# Minibinder substitutions against the RNA-binding protein KhpA

The binder covered a largely helical surface of KhpA, an RNA-binding protein from the Terrabacteria group. Leucines, isoleucines and alanines formed its nonpolar middle, bordered by a tyrosine, threonines and several arginines. All structures and effects on binding described here came from computation, and none was measured in an experiment.

Target sequence: MAIVDPGFDDVDAGEPDEREPEPQPSEAGEGTASGAPVEELRGLVLYLAGNLVDDPEGVDVEAQQRGAAVHLTLRVPADELGKVIGRQGRIARAIRTAVTIAGARSNLRASLDIEG

Starting binder, 67 residues: NNIDIEKVDVASMTAEELEAFIKKFIEEAKEEGYERGETIIYTAGLAAAHPDIDINYVMKLVKEAFP

In silico complex, binder last:
Amino acid sequence: MAIVDPGFDDVDAGEPDEREPEPQPSEAGEGTASGAPVEELRGLVLYLAGNLVDDPEGVDVEAQQRGAAVHLTLRVPADELGKVIGRQGRIARAIRTAVTIAGARSNLRASLDIEG
Amino acid sequence: NNIDIEKVDVASMTAEELEAFIKKFIEEAKEEGYERGETIIYTAGLAAAHPDIDINYVMKLVKEAFP
């Protein structure tokens, strides 16, 4: 006699992943402690640059981590570089300061290059 | 000008102290002729360094001060 197992091919609906509904713009960087803080720094630089340029789609940020040192590279279109550098480099200095401050919270030494 | 964000010890501040500092910074930056962009960036960086600061709130404050 075959056992009729109702509903086994229709298992419970996939639970939404257990993503905590956190009010932060970071991606889910679970699994590696250094991965999540680095992604938060990358997201911060993307957020900052997006507030400065007219075309956020042209902005890219890369992050490379070596131990506690994190090197971020912000790339913007050449015609928007001045918006990110600012008069006398004041905006670029502010971005580097923000990155340093935010990195220190996670015990990371963050640095930033800006390229266009 | 003499606002030295790089010397601010954010890790030792409460959220209330840091919010007050941010509001004072925004006011002084407006008086000193800071660019809107750099003021926004400094404000966001300070807010990101403290988990209890509502970044959306302080970004609203700086954008109202620098329309």

At the start, the binder's second helix supplied most of the contacts. Its I41 lay against target L48, L52, A94 and I95, its Y42 against target A94 and T97, and its E38 against target R90. From the loops, binder E6 hydrogen-bonded to target T97 and binder E35 formed a salt bridge with target R87. Each mutant was built from, and compared with, the best design so far, called the template. All substitutions were in the binder.

## 1. I5->M and E38->K

With I5->M and E38->K, the design was predicted to bind far more weakly. Loop residue I5 had only grazed target I101, while E38 had rested on target R90. The mutant could not be placed reliably, so its contacts were unknown. A lysine beside that arginine may have been repelled, although the two substitutions were not tested separately.

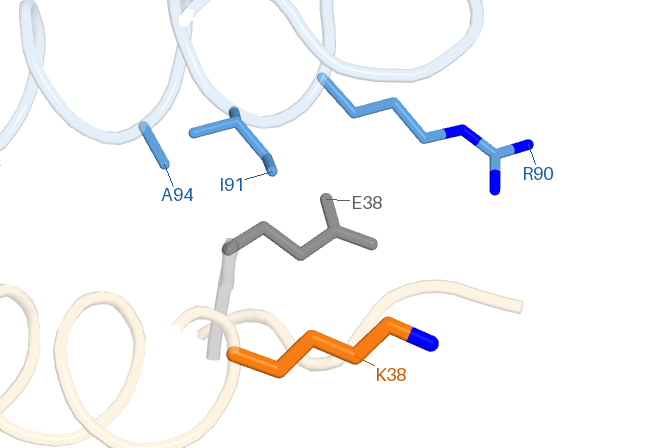
E38->K near target R90, I91 and A94, with the old side chain in gray, the new one in orange and target residues in blue. Each close-up shows one of several predicted models, with close polar atoms joined by dashes; the text goes by what most predictions agree on, which may be fewer bonds.

## 2. I55->L

The I55->L mutant was expected to be a stronger binder and became the template. In the third helix, I55 had brushed target Y47, and the leucine made no persistent contact. Binder I41 gained packing on target I91, while binder M59 and K63 lost their contacts with target Y47 and N51. Moving the side chain's branch point may have let the helices settle differently, an indirect benefit.

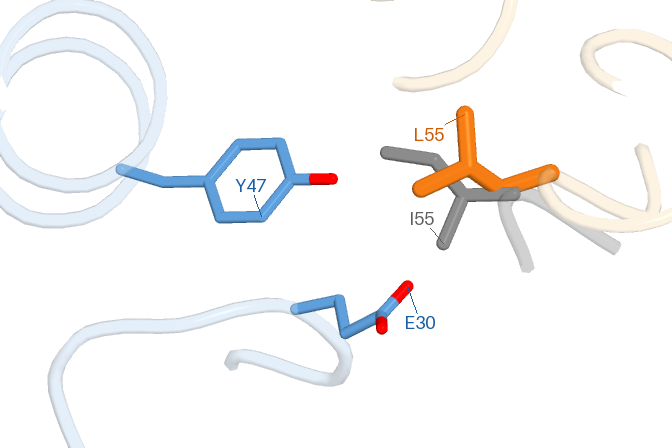
I55->L with target E30 and Y47.

## 3. E6->R and V10->I

The loop substitutions E6->R and V10->I gave a mutant predicted to bind much more weakly. In the template, E6 had formed a salt bridge with target R93 and a hydrogen bond to target T97, whereas the arginine only packed against target I101. Position 10 lost its own contact with I101. Reversing the charge near R93 was a plausible cause, but V10->I may have contributed.

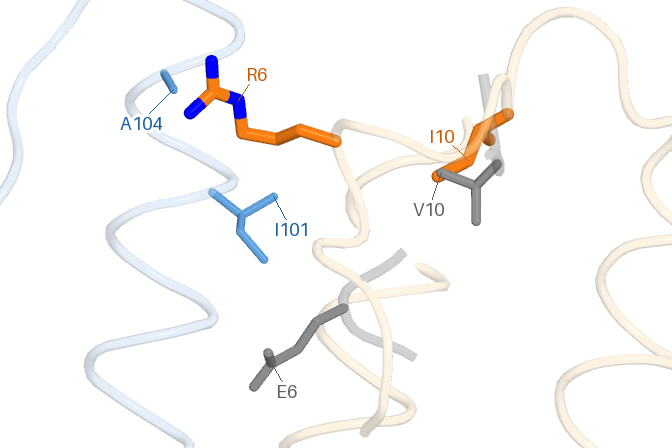
E6->R and V10->I with target I101 and A104, the old binder superimposed on the new pose.

## 4. L55->H

On its own, L55->H was expected to make a far weaker binder. Unlike the leucine, the histidine packed against target Y47 and hydrogen-bonded to it. However, the binder shifted, and its I5, E6 and I41 lost packing on target I101, T97 and I91, respectively. The new polar contact apparently came at the expense of a better overall fit.

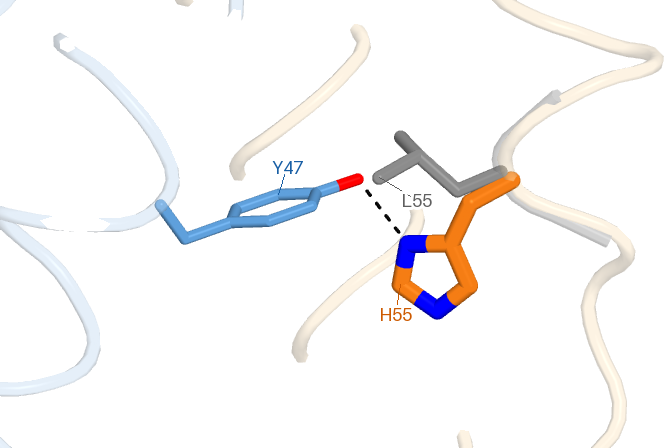
L55->H beside target Y47, with the old binder overlaid on the new pose.

## 5. A49->G

The design carrying A49->G was predicted to bind more weakly. In the second helix, the alanine had packed against target I101. Glycine made only glancing contact with target I101, A102 and R105, and the binder changed position. Removing the methyl group probably cost a small but useful hydrophobic contact, and glycine may also have loosened the helix.

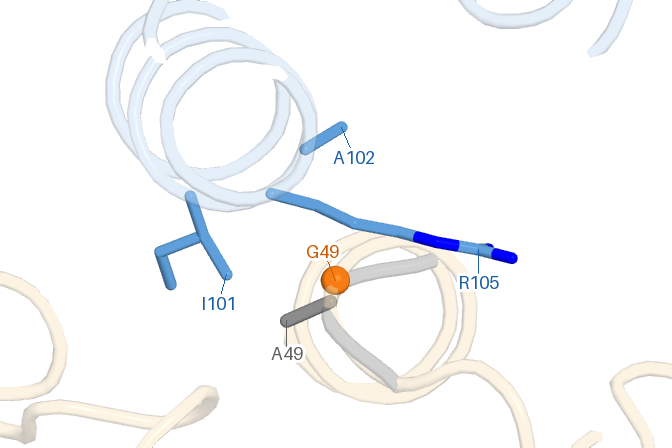
A49->G near target I101, A102 and R105, with the old binder laid over the new pose.

## 6. G37->E and K63->R

Together, G37->E and K63->R yielded a design expected to be a stronger binder, and both were carried into the template. G37 had scarcely reached target I91, but the glutamate packed against target L52. Position 63 had no lasting target contact before or after, and binder E6 lost its hydrogen bond to target T97. Added packing and glutamate's greater helix propensity could explain the gain, though neither substitution was isolated.

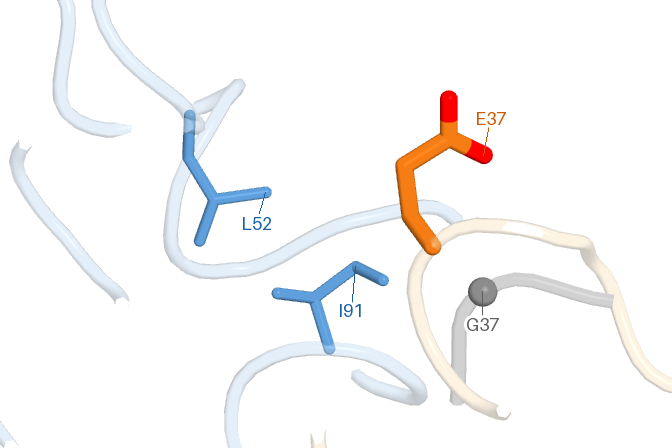
G37->E with target L52 and I91.

## 7. E6->H, E38->K and A49->L

The triple mutant E6->H, E38->K and A49->L was predicted to bind far more weakly, and no dependable pose emerged. E6 had paired with target R93, E38 had leaned on target R90, and A49 had packed on target I101 while its backbone hydrogen-bonded to target R105. Losing two acids near arginines could have hurt, as could crowding a leucine into an alanine's space.

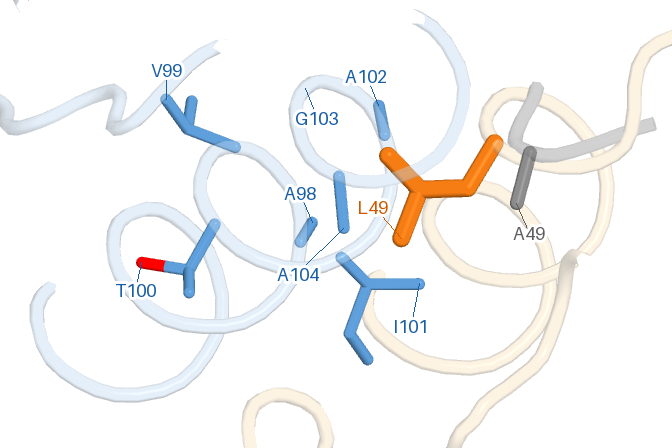
A49->L along target A98 to A104, with the mutant placed on the earlier design's pose.

## 8. E6->D, E38->D and I53->E

Combining E6->D, E38->D and I53->E produced what was expected to be a much weaker binder. Its position on the target was uncertain. Both aspartates kept the negative charge but may have been too short to reproduce the glutamates' contacts with target R93, T97 and R90. Loop residue I53 had made no consistent target contact, yet a charge there could have disturbed the binder's own fold.

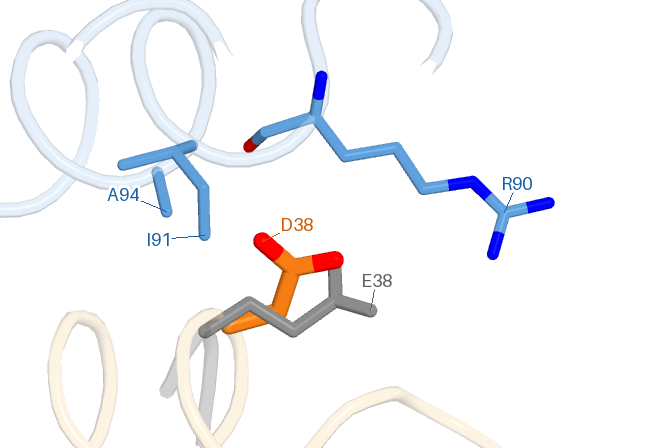
E38->D near target R90, I91 and A94, with the mutant overlaid on the earlier design's pose.

## 9. I5->L, K23->R and Y42->L

A mutant with I5->L, K23->R and Y42->L was predicted to bind more tightly and replaced the template. L5 kept the packing on target I101, L42 kept that on target A94 and T97, and position 23 in the first helix remained out of contact. Binder E6 gave up its salt bridge with target R93 but hydrogen-bonded to target T97 and packed on target T100. Binder E35 gained a salt bridge with target R90. The smaller residue at 42 may have allowed a closer fit, but the credit belonged to the set as a whole.

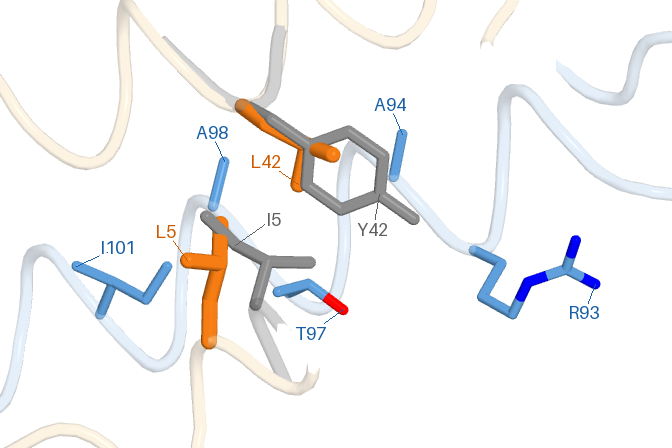
Y42->L and I5->L with target R93, A94, T97, A98 and I101.

## 10. E6->F, L42->P and L55->V

After E6->F, L42->P and L55->V, the design was expected to be a far weaker binder and had no trustworthy pose. In this template, E6 had hydrogen-bonded to target T97, L42 had packed on target A94 and T97, and L55 had reached target Y47. Phenylalanine cannot make that side-chain hydrogen bond, proline tends to break helices, and valine has less reach. Any of these could have mattered.

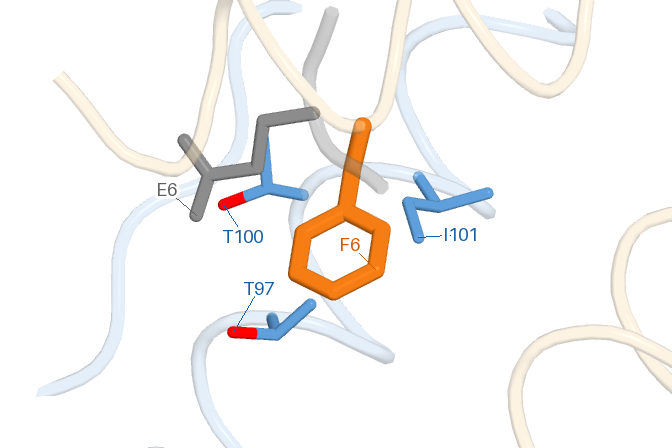
E6->F beside target T97, T100 and I101.

## 11. I53->M

The single substitution I53->M was predicted to make the design bind more weakly. Neither side chain held a contact with the target. Elsewhere, binder A49 gained packing on target I101, but the E6 hydrogen bond to target T97 and the E35 salt bridge with target R90 disappeared. The isoleucine may have helped the binder hold its shape.

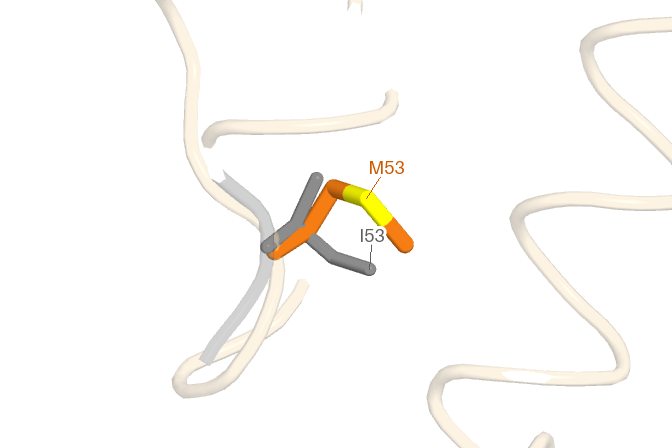
I53->M, with no target residue near enough to be drawn.

## 12. L5->V, I41->A and L42->K

With L5->V, I41->A and L42->K, the mutant was expected to be a much weaker binder. V5 still touched target I101. I41 had spanned target L48, L52, I91, A94 and I95, of which alanine reached only A94 and I95. K42 kept target A94 but lost T97. Underfilling the hydrophobic patch while placing a charge beside it was the likely problem, though the two effects could not be separated.

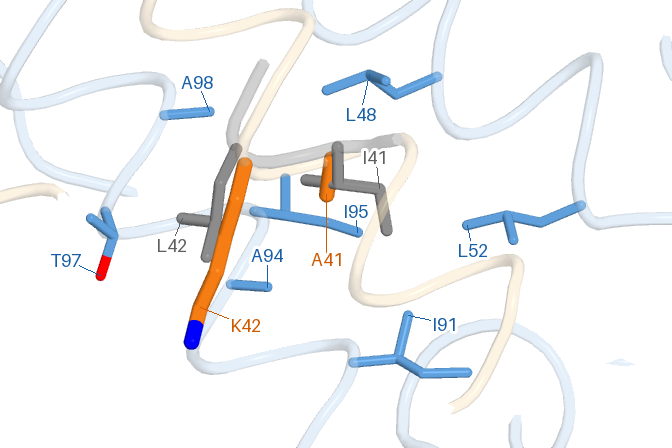
I41->A and L42->K with target L48, L52, I91, A94, I95, T97 and A98.

## 13. A44->V

The A44->V mutant was predicted to bind far more weakly. This second-helix alanine had lightly touched target L44 and L48, and the valine packed against target Y47 and L48. The binder moved, gaining some packing elsewhere but losing the hydrogen bond from its E6 to target T97. The branched side chain was probably too bulky where the helices approached closely.

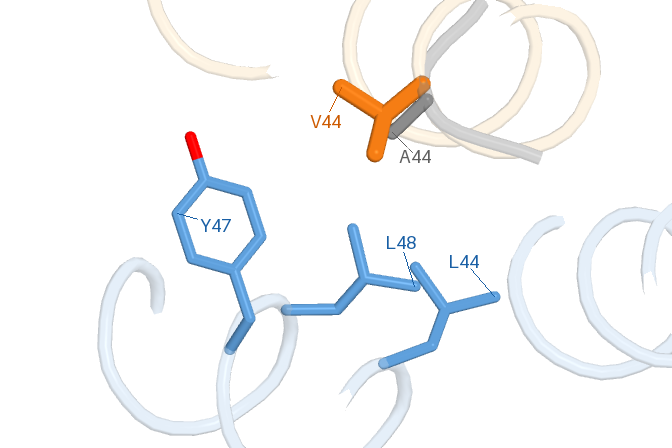
A44->V against target L44, Y47 and L48.

## 14. E35->M, E37->M and P51->Q

The substitutions E35->M, E37->M and P51->Q were expected to give a much weaker binder. M35 traded salt bridges with target R87 and R90 for packing on R90 and I91. M37 packed on target L52 and I91, which the glutamate only skimmed in this template. Q51 kept the proline's contact with target R105 and added a hydrogen bond. These gains, even with a new salt bridge from binder E38 to target R90, seemingly failed to offset the lost charges or the loop's lost rigidity.

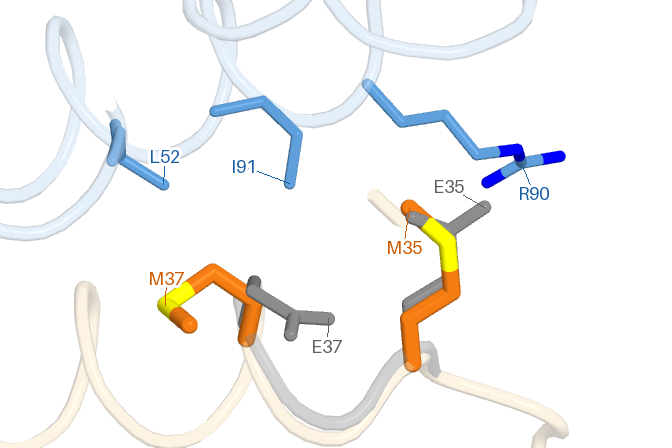
E35->M and E37->M with target L52, R90 and I91, the old binder superimposed on the new pose.

## 15. K60->R

With K60->R, the design was predicted to bind about as tightly as the template, which was kept. This third-helix position had no sustained target contact with either residue. Exchanging one long, positive side chain for another away from the interface probably changed little.

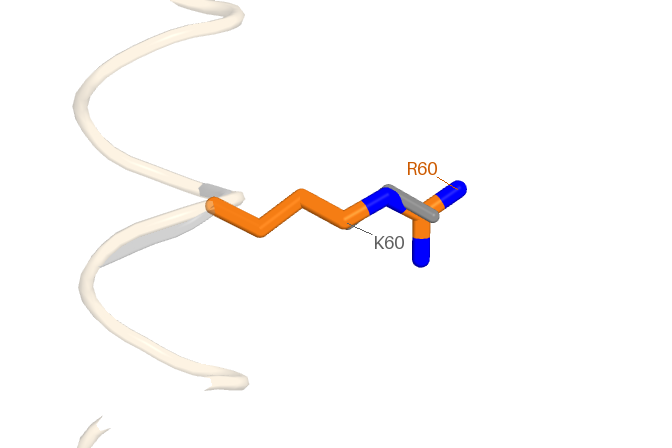
K60->R, with the old binder overlaid on the new pose and no target residue close enough to show.

## 16. A15->L and D52->K

The pair A15->L and D52->K was expected to make a weaker binder. Neither position, in the first helix and a loop respectively, engaged the target before or after. Binder A49 gained packing on target I101, and binder E6 lost its hydrogen bond to target T97. The contacts offered no direct explanation, although the added positive charge may have suited this arginine-rich surface poorly.

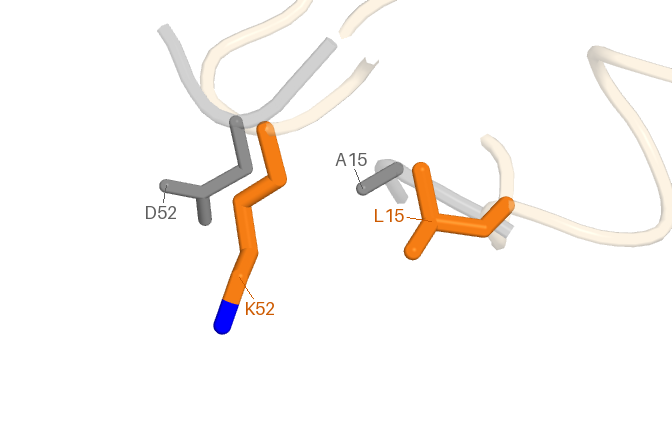
A15->L and D52->K, with no target residue within drawing range.

## 17. D52->K and I53->M

Placing D52->K next to I53->M gave a design predicted to bind more weakly. Both loop positions stayed clear of lasting target contact. Again, binder A49 gained target I101 and binder E6 lost its bond to target T97. Because I53->M had been unfavorable alone, this mutant did not establish a separate cost for D52->K.

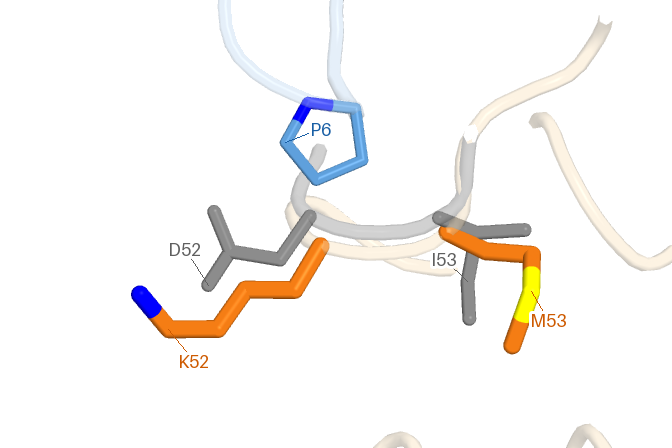
D52->K and I53->M with target P6.

## 18. E38->L and I41->V

The mutant bearing E38->L and I41->V was expected to be a far weaker binder. L38 still packed on target R90 and also reached target I91, while V41 lost I91 but kept the rest of the hydrophobic patch. Binder E35 lost its salt bridge with target R87, and binder L46 its packing on target I101. Both the missing charge and the smaller central side chain may have contributed.

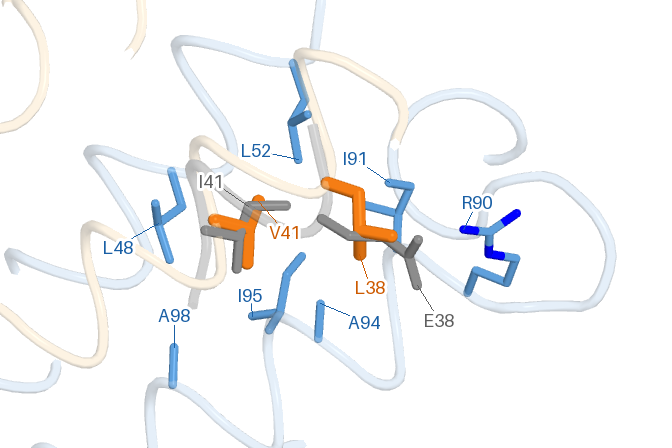
E38->L and I41->V with target L48, L52, R90, I91, A94, I95 and A98.

## 19. I40->M and K60->R

For I40->M with K60->R, predicted binding was essentially unchanged, and the template was retained. Neither position made a stable target contact before or after. Since K60->R had been neutral alone, methionine appeared to be tolerated at position 40, despite its place next to the central I41.

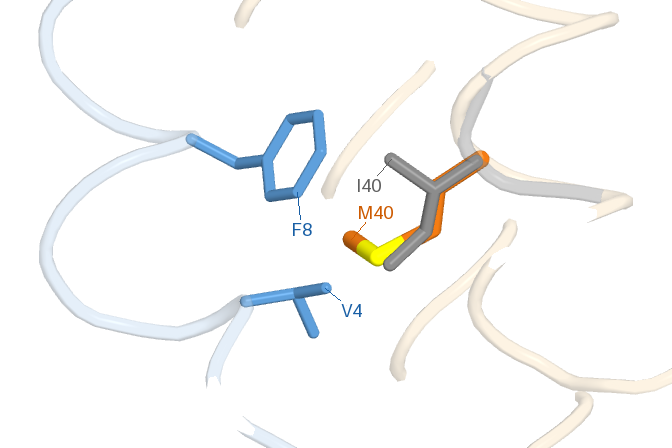
I40->M with target V4 and F8, the old binder laid over the new pose.

## The final design and what the target wanted

The best design was mutant 9, which carried I5->L, K23->R, G37->E, Y42->L, I55->L and K63->R. It had a confidently modelled interface and was predicted to bind far more tightly than the starting design.

Final sequence: NNIDLEKVDVASMTAEELEAFIRKFIEEAKEEGYEREETIILTAGLAAAHPDIDLNYVMKLVREAFP

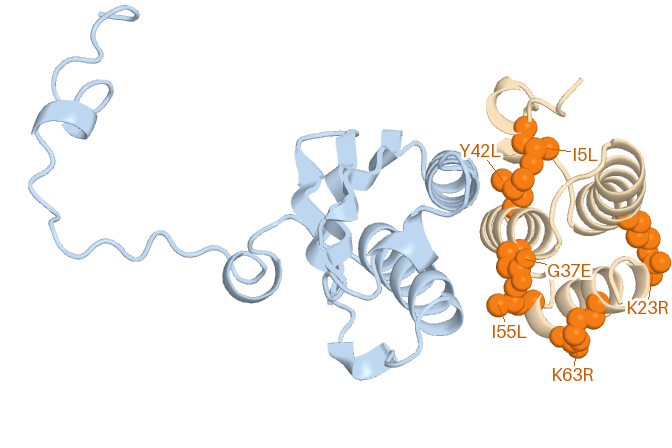
The final complex, with the target in pale blue, the binder in pale orange and side chains that differ from the start as orange spheres.

The predictions favored a closely fitted nonpolar center on the binder's second helix. I41 filled the patch formed by target L48, L52, I91, A94 and I95, while L42 covered target A94 and T97. Alanine suited binder positions 44 and 49, where valine and glycine, respectively, were unfavorable alone. Around this center, binder L5 and L46 met target I101, A11 met target A104, and P51 met target R105. At position 55, near target Y47, leucine was preferred to isoleucine and histidine.

At the rim, the predictions favored glutamates: binder E35 pairing with target R87 and R90, E38 lying against R90, and E6 bonding to target T97. Every mutant that replaced one of these was predicted to bind much more weakly, although each carried other substitutions too. Binder I53 was also worth keeping despite lying outside the interface.

The changes to avoid, on this computed evidence, were shrinking I41, putting charge or proline at 42, removing or reversing the rim's negative charges, and adding local contacts that displaced the binder as a whole.